# Tuning a helical minibinder against a response regulator domain

The surface covered by this binder was a patch of hydrophobic side chains spread over strands and helices, with acidic residues along one edge and basic ones nearby. It belonged to a response regulatory domain-containing protein from unclassified Candidatus Omnitrophota.

The target sequence, possibly one domain of the full protein: MVKILVIDDETDVCEFTKSFFKKRGFEVFTSTSGEKGISIAQEMKPDIVLLDIIMKDIDGITVLKRIKEIGSSAIVIMVTAIDDIGKMEEAKKLGAVAYLTKPLILAELERKITGLAQEISKRDKNYASTNI

The starting minibinder, 71 residues long: MSLQDIAMLLALMLILFKLLKKIGLENAEKYFSDEVIREFTRDMSPEGRIAFREMFREMVEFLREEERRRQ

The predicted pose of the binder on its target:
């Protein structure tokens, strides 16, 4: 059984991840704290760790370093809206699989979504919630 | 599903969860047509694409339920 750990300080993210993946045969652990997340990683030895870089208590790069220092073989996925090339490269050097939302990738995604939405809802013109 | 599919699903889950909260659920179905979803999942296996569509549907329901409970 694949073990997933989610370290994200938003409780809804943690709750949704548990709900979706537990139903599908995964063992899911969550933490809204980087420090507790490190303890869970050491104790439960997850196969995959989803790690948000921006957390209130501790920097996600620091969490990544700690997880690697305890000898974890988990695949660590780091996802963030922050475009910080330095942190991205540091995460990759530490062996993380980094899915950074680069401005280009995010802009391309938003443009495709906005363009398709405009063609479908031309009379509505209601995509103001996607304004930058 | 492969570990790669699971990893992509988790990454997309987090990105989409935060995006949907920003743009609002009213526009979620308008913005995420079948064509857009296909583009998001083009590097996934067929099993992964099915899981993503299920995830997106359940995510919208989850966020809609949360909005209802706050009111």
């Amino acid at each position: 059984m694949v073990k997933i750990l989610v370290i994200d300080d938003e409780t809804d993210v943690c709750e949704f991840t548990k709900s979706f993946f537990k139903k599908r045969g995964f063992e899911v652990f969550t933490s809204t704290s980087g420090e507790k997340g490190i303890s869970i990683a050491q104790e439960m030895k997850p196969d995959i760790v989803l790690l948000d870089i921006i957390m209130k208590d501790i920097d996600g790069i620091t969490v990544l370093k700690r997880i690697k220092e305890i000898g974890s073989s988990a695949i660590v996925i780091m996802v963030t809206a922050i475009d910080d090339i330095g942190k991205m490269e540091e995460a990759k050097k530490l062996g993380a699989v980094a899915y950074l939302t680069k401005p280009l990738i995010l802009a391309e995604l938003e443009r495709k979504i906005t363009g398709l939405a405009q063609e479908i809802s031309k009379r509505d013109k209601n995509y103001a919630s996607t304004n930058i | 599903m492969s570990l790669q599919d699971i990893a992509m699903l988790l990454a997309l889950m987090l990105i989409l969860f935060k995006l949907l909260k920003k743009i609002g659920l009213e526009n979620a179905e308008k913005y995420f047509s079948d064509e857009v979803i296909r583009e998001f999942t083009r590097d996934m296996s067929p099993e992964g694409r099915i899981a993503f569509r299920e995830m997106f549907r359940e995510m919208v329901e989850f966020l809609r339920e949360e909005e209802r409970r706050r009111q």

All structures here were predicted, and the binding outcomes were computed from them rather than measured.

In the starting model, binder helix 1 laid L10 and L14 against the hydrophobic patch and pointed K18 and K21 at the acidic edge. Helix 4 covered target F16 and F20, while helices 2 and 3 rested around target I113. Each new design added swaps to the best design so far.

## 1. K18R and F62D

Together, K18R and F62D were predicted to weaken binding. In helix 1, K18 had formed salt bridges with target D8, E10 and D52, and arginine kept only those to D8 and D52. In helix 4, F62 had lain against target D12, E15 and F16, whereas aspartate paired with target K23 as the binder shifted. That new bridge may have been poor compensation for the ring. The starting design stayed in place.

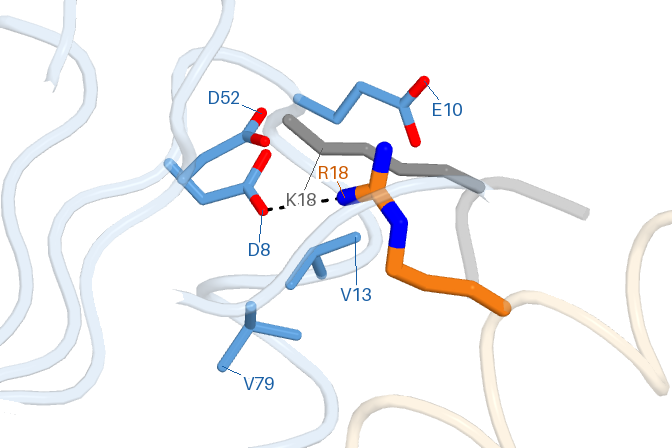
K18R, with the old side chain in gray, the new one in orange, and target residues including D8, E10 and D52 in blue. Dashes in these pictures mark polar contacts in a single prediction; the text follows the consensus of the predictions, so the two can differ.

## 2. A7I, V36T and E66K

The swaps A7I, V36T and E66K were predicted to stabilize the complex. E66 in helix 4 had held a negative charge beside target D12 and E15, and lysine turned that repulsion into salt bridges. In helix 1, A7 had reached only target I77, while the larger isoleucine added I75 and Y99. In helix 3, V36 had leaned on target I113 and L116, but threonine just grazed K112 in the shifted pose.

The charge reversal and fuller packing were both plausible causes, though neither was tested alone. All three swaps were carried forward.

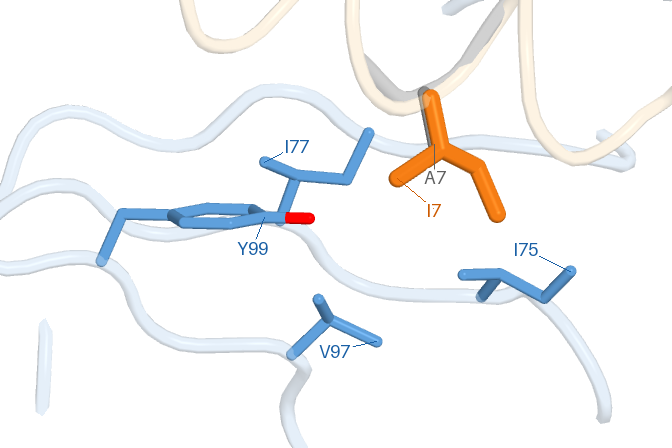
A7I beside target I75, I77, V97 and Y99.

## 3. M8Q and R42A

M8Q with R42A was predicted to be harmless. Position 8 in helix 1 only brushed target Y99, as either methionine or glutamine, and binder loop position 42 had no lasting contact before or after. With little apparently at stake, the best design so far was unchanged.

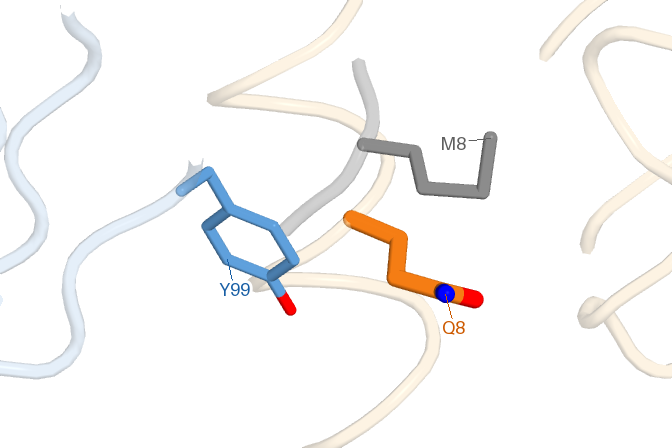
M8Q next to target Y99.

## 4. I7A, L14M and T36V

Combining I7A, L14M and T36V was predicted to be harmful. Alanine at binder position 7 gave up target I75 and Y99, while valine at 36 recovered target L116. In helix 1, L14 had touched target V13 and V79; methionine left V13 and extended to D8, L50 and D52.

Binder K18 also lost its salt bridges to D8 and D52, suggesting that the longer side chain intruded on them, although the two reversions clouded the cause. None of the swaps was kept.

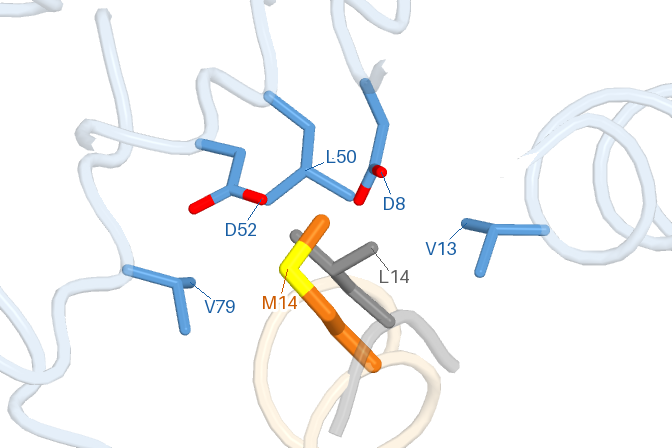
L14M among target D8, V13, L50, D52 and V79.

## 5. M1I, L9A and I23T

Weaker binding was predicted for M1I, L9A and I23T. At the binder's tip, M1 had rested on target F26, and L9 in helix 1 had met target F21. Neither replacement held on to its ring, which probably cost hydrophobic packing. Binder position 23 had no stable partner in either form. The design was set aside.

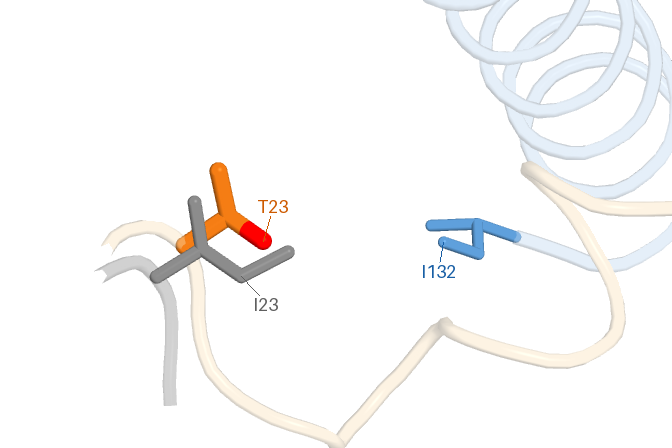
I23T shown with target I132.

## 6. M13A and F17T

M13A and F17T, both in helix 1, were predicted to strengthen binding. M13 had pressed against target F16 and T17, which alanine only skimmed. Threonine at binder position 17 kept the phenylalanine's contacts with target D12 and V13 but let go of F16.

The binder shifted, and its K18 now lay against target E10 and V13, though without its salt bridge to E10. Smaller side chains may have let the helix settle more comfortably against the target. This became the best design so far.

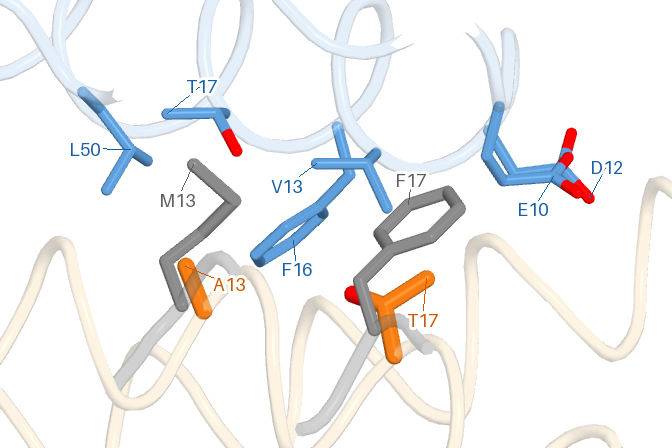
F17T and M13A facing target D12, V13, F16 and T17.

## 7. I6V and R42K

Predicted binding was about the same after I6V and R42K. Valine, one carbon smaller than isoleucine, still reached target F26 from helix 1. Binder position 42 kept its positive charge and still had no regular partner. Neither conservative swap was adopted.

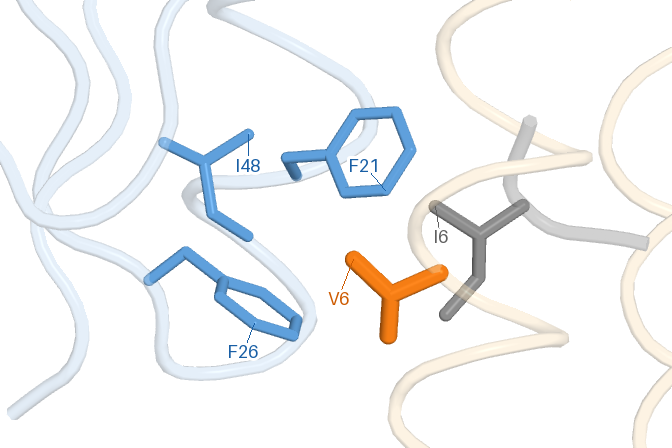
I6V near target F21, F26 and I48.

## 8. I6V and L14V

Pairing I6V with L14V was predicted to destabilize the complex. Binder position 6 again held target F26. L14 had fitted among target V13, L50, D52 and V79, and the shorter valine no longer reached D52. Since I6V had been tolerated in design 7, L14V was the likelier cause. New contacts with target L109 and I113 evidently did not compensate, and the pair was dropped.

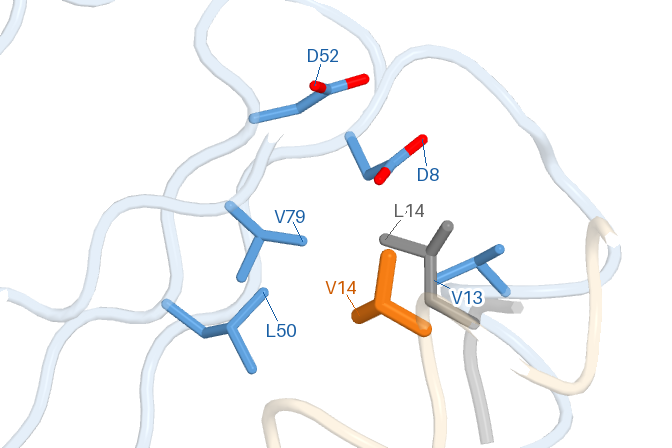
L14V against target V13, L50, D52 and V79.

## 9. L14V and M59I

L14V and M59I were predicted to weaken binding. This time the valine lost both target D52 and V79, the binder moved, and its L10 came away from target I77. Position 59 in helix 4 stayed on target F16. The result again suggested that valine underfilled the space leucine had occupied, and design 6 remained the best so far.

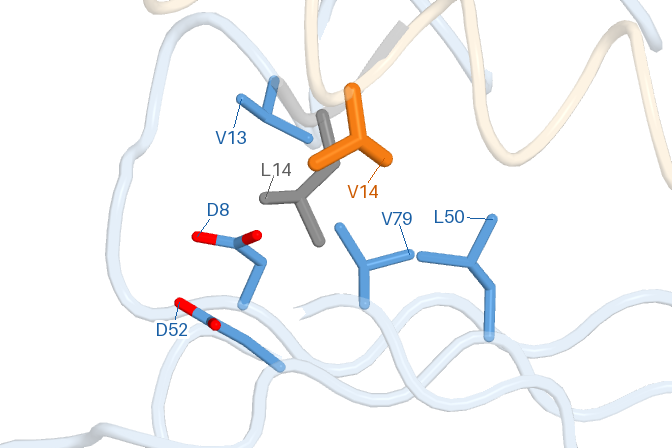
L14V with target V13, L50, D52 and V79 around it.

## 10. K30E and E39L

The swaps K30E and E39L were predicted to be harmless. Neither position 30 in helix 2 nor position 39 in helix 3 engaged the target consistently, before or after. That probably explained why reversing one charge and removing another mattered so little. They were not carried forward.

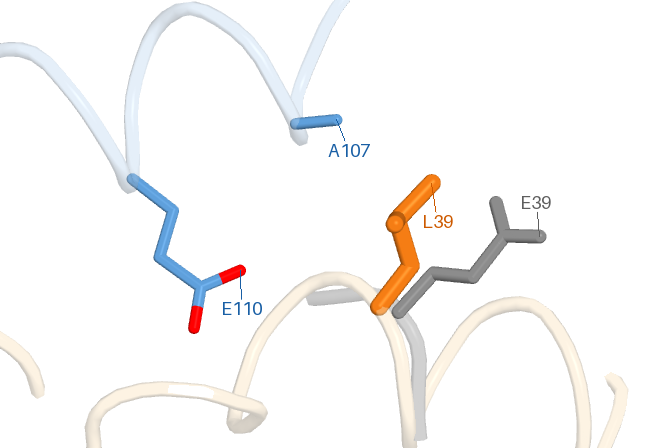
E39L near target A107 and E110, with the old binder overlaid on the new pose.

## 11. L10M and F40I

L10M and F40I left the predicted stability of the complex essentially unchanged. Methionine in helix 1 touched the same target residues as leucine had: I4, F21, I48, L50 and I77. In helix 3, position 40 traded target L109 for I105 as the pose adjusted. Both sites seemed to accept another hydrophobic side chain, but the binder kept L10 and F40.

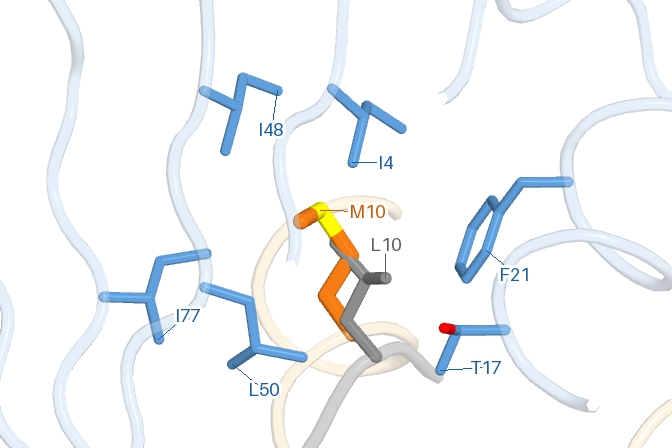
L10M surrounded by target I4, F21, I48, L50 and I77.

## 12. I6F, M8Y and K30F

Three aromatic swaps, I6F, M8Y and K30F, were predicted to weaken binding sharply. Binder position 6 spread from target F26 onto F21 and I48. The previously free position 8 now grazed target I105, and position 30 remained unengaged.

Meanwhile, binder L10 lost target L50, and binder E58 lost target F16. The ring at position 6 may have gained its contacts by disturbing the fit elsewhere, though its effect was not isolated. All three were discarded.

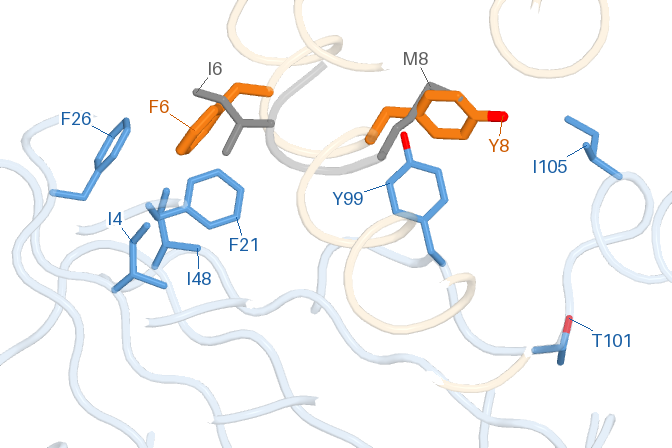
I6F and M8Y with target F21, F26, I48, Y99 and I105.

## 13. L19A, D43A and F62I

A less stable complex was predicted with L19A, D43A and F62I. Binder positions 19 and 43 had little or no contact in either design. F62 had spanned target D12, E15 and F16, but isoleucine held only F16, which binder E58 lost in the altered pose. As in design 1, the broad ring appeared hard to replace, although other swaps accompanied both attempts. Nothing was retained.

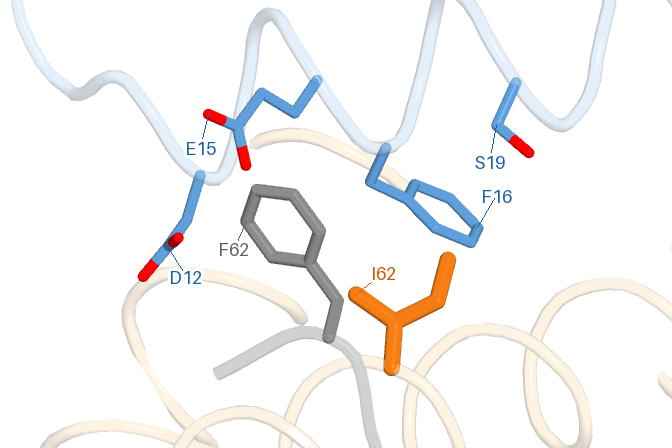
F62I opposite target D12, E15, F16 and S19.

## 14. I7P and M59Y

I7P with M59Y was predicted to be very harmful. Proline kept the isoleucine's contact with target I77 and added Y99, while tyrosine replaced methionine on target F16, so the direct contacts explained little. Proline lacks the backbone hydrogen that a helix uses for bonding, and it may have distorted helix 1, where binder L3, T17 and K18 all lost contacts. The bulky tyrosine could also have contributed. Both were rejected.

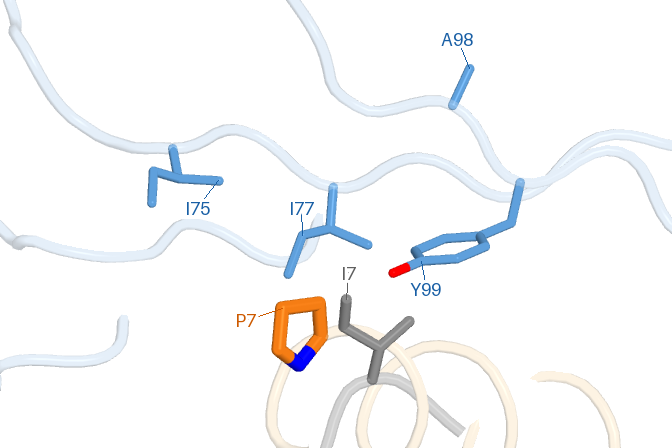
I7P alongside target I75, I77, A98 and Y99.

## 15. M8I, T17F and F52Y

The combination of M8I, T17F and F52Y was predicted to destabilize the complex. Binder positions 8 and 52 stayed out of steady contact. Restoring phenylalanine at 17 added target F16 to D12 and V13, but binder K18 lost the packing on target E10 and V13 that it had gained in design 6. This supported the idea that a small residue at 17 left its neighbor room to settle. The swaps were not kept.

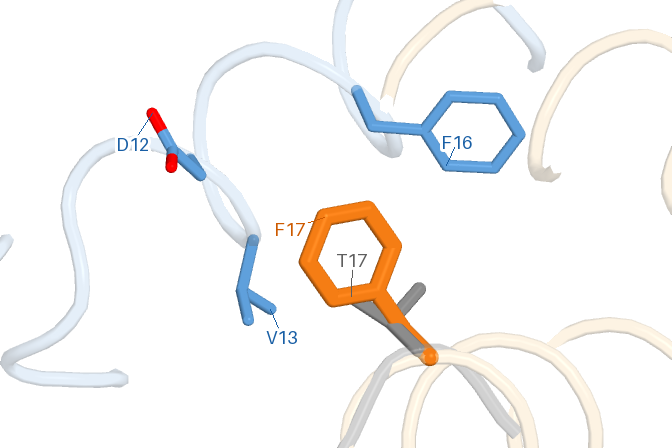
T17F by target D12, V13 and F16, with the old binder overlaid on the new pose.

## 16. D43F and M55V

Much weaker binding was predicted for D43F and M55V. Binder loop position 43 still had no firm contact, and position 55 in helix 4 still met target F16 and F20. Binder K18 lost its packing on target E10, but the contacts did not account for so large a drop. Valine, shorter than methionine and less suited to helices, may have fitted those rings poorly. The design was abandoned.

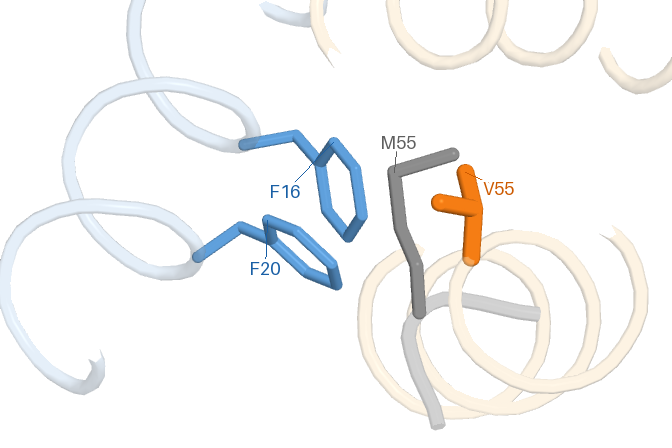
M55V facing target F16 and F20.

## 17. I7A, L14V and R42S

I7A, L14V and R42S were predicted to be harmful together. Alanine at binder position 7 kept target I77 and picked up Y99, while position 42 stayed free. As in design 9, valine at 14 lost target D52 and V79, the pose moved, and binder L10 slipped off target I77. The repeated pattern pointed toward L14V, and the best design so far stood.

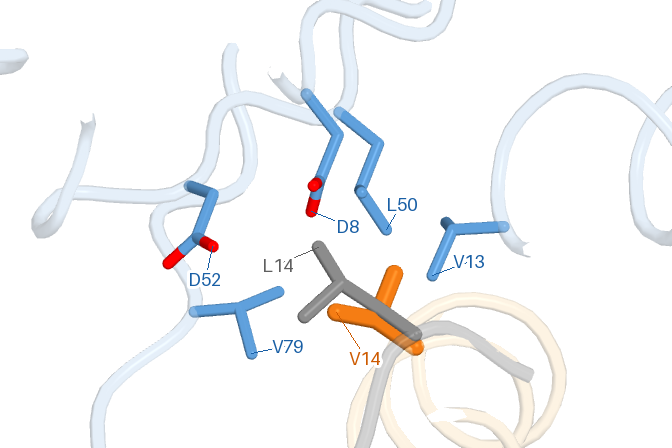
L14V amid target D8, V13, L50, D52 and V79.

## 18. A13W and F32I

A13W and F32I were predicted to destabilize the complex severely. Where alanine had made only glancing contact, tryptophan pressed on target V13 and F16 and hydrogen-bonded to target T17. However, the binder shifted: its L14 lost target V13, and its own T17 lost target D12 and V13. Binder loop position 32 was unengaged either way, so the large ring had probably wedged helix 1 out of place. Neither swap was kept.

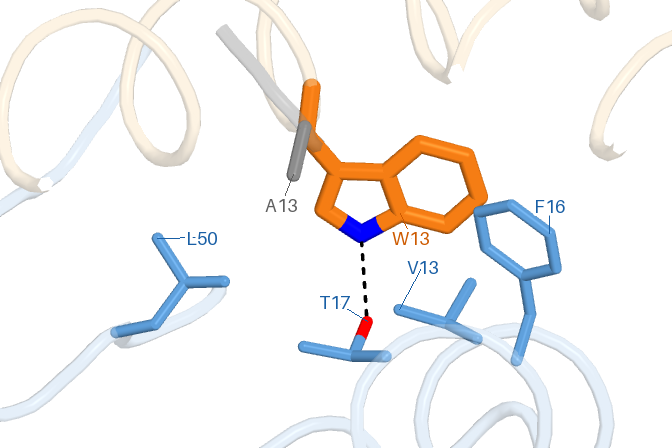
A13W against target V13, F16, T17 and L50.

## What this target wanted from a binder

Design 6 was the best overall, carrying A7I, M13A, F17T, V36T and E66K. It was predicted to bind more strongly than the start, with a confidently modelled interface.

Its sequence: MSLQDIIMLLALALILTKLLKKIGLENAEKYFSDETIREFTRDMSPEGRIAFREMFREMVEFLREKERRRQ

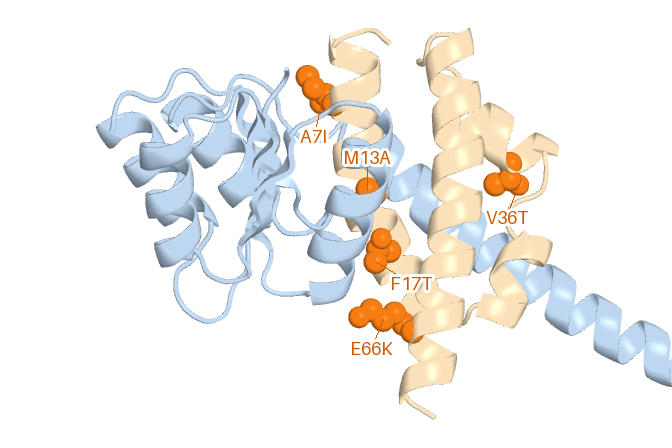
The final complex, with the target in pale blue, the binder in pale orange and side chains that differ from the start as orange spheres.

On binder helix 1, the predictions favored medium-sized hydrophobic residues at 6, 7, 9, 10 and 14. Valine at 6 and methionine at 10 were tolerated, but every design that replaced L14 fared worse. Small residues were preferred at 13 and 17, next to lysines at 18 and 21 that paired with the target's acidic edge.

On helix 4, the favored design covered target F16 and F20 with M55, M59 and F62. It also matched charges on either side, with binder E54 and E58 facing target R24 and K23, and binder K66 facing target D12 and E15.

Because swaps came in groups, lessons about single positions remained inferences. Within that limit, the predictions argued against bulky rings at binder positions 6, 13 and 17, proline within helix 1, smaller side chains at 9, 14, 55 and 62, and a negative charge at 66.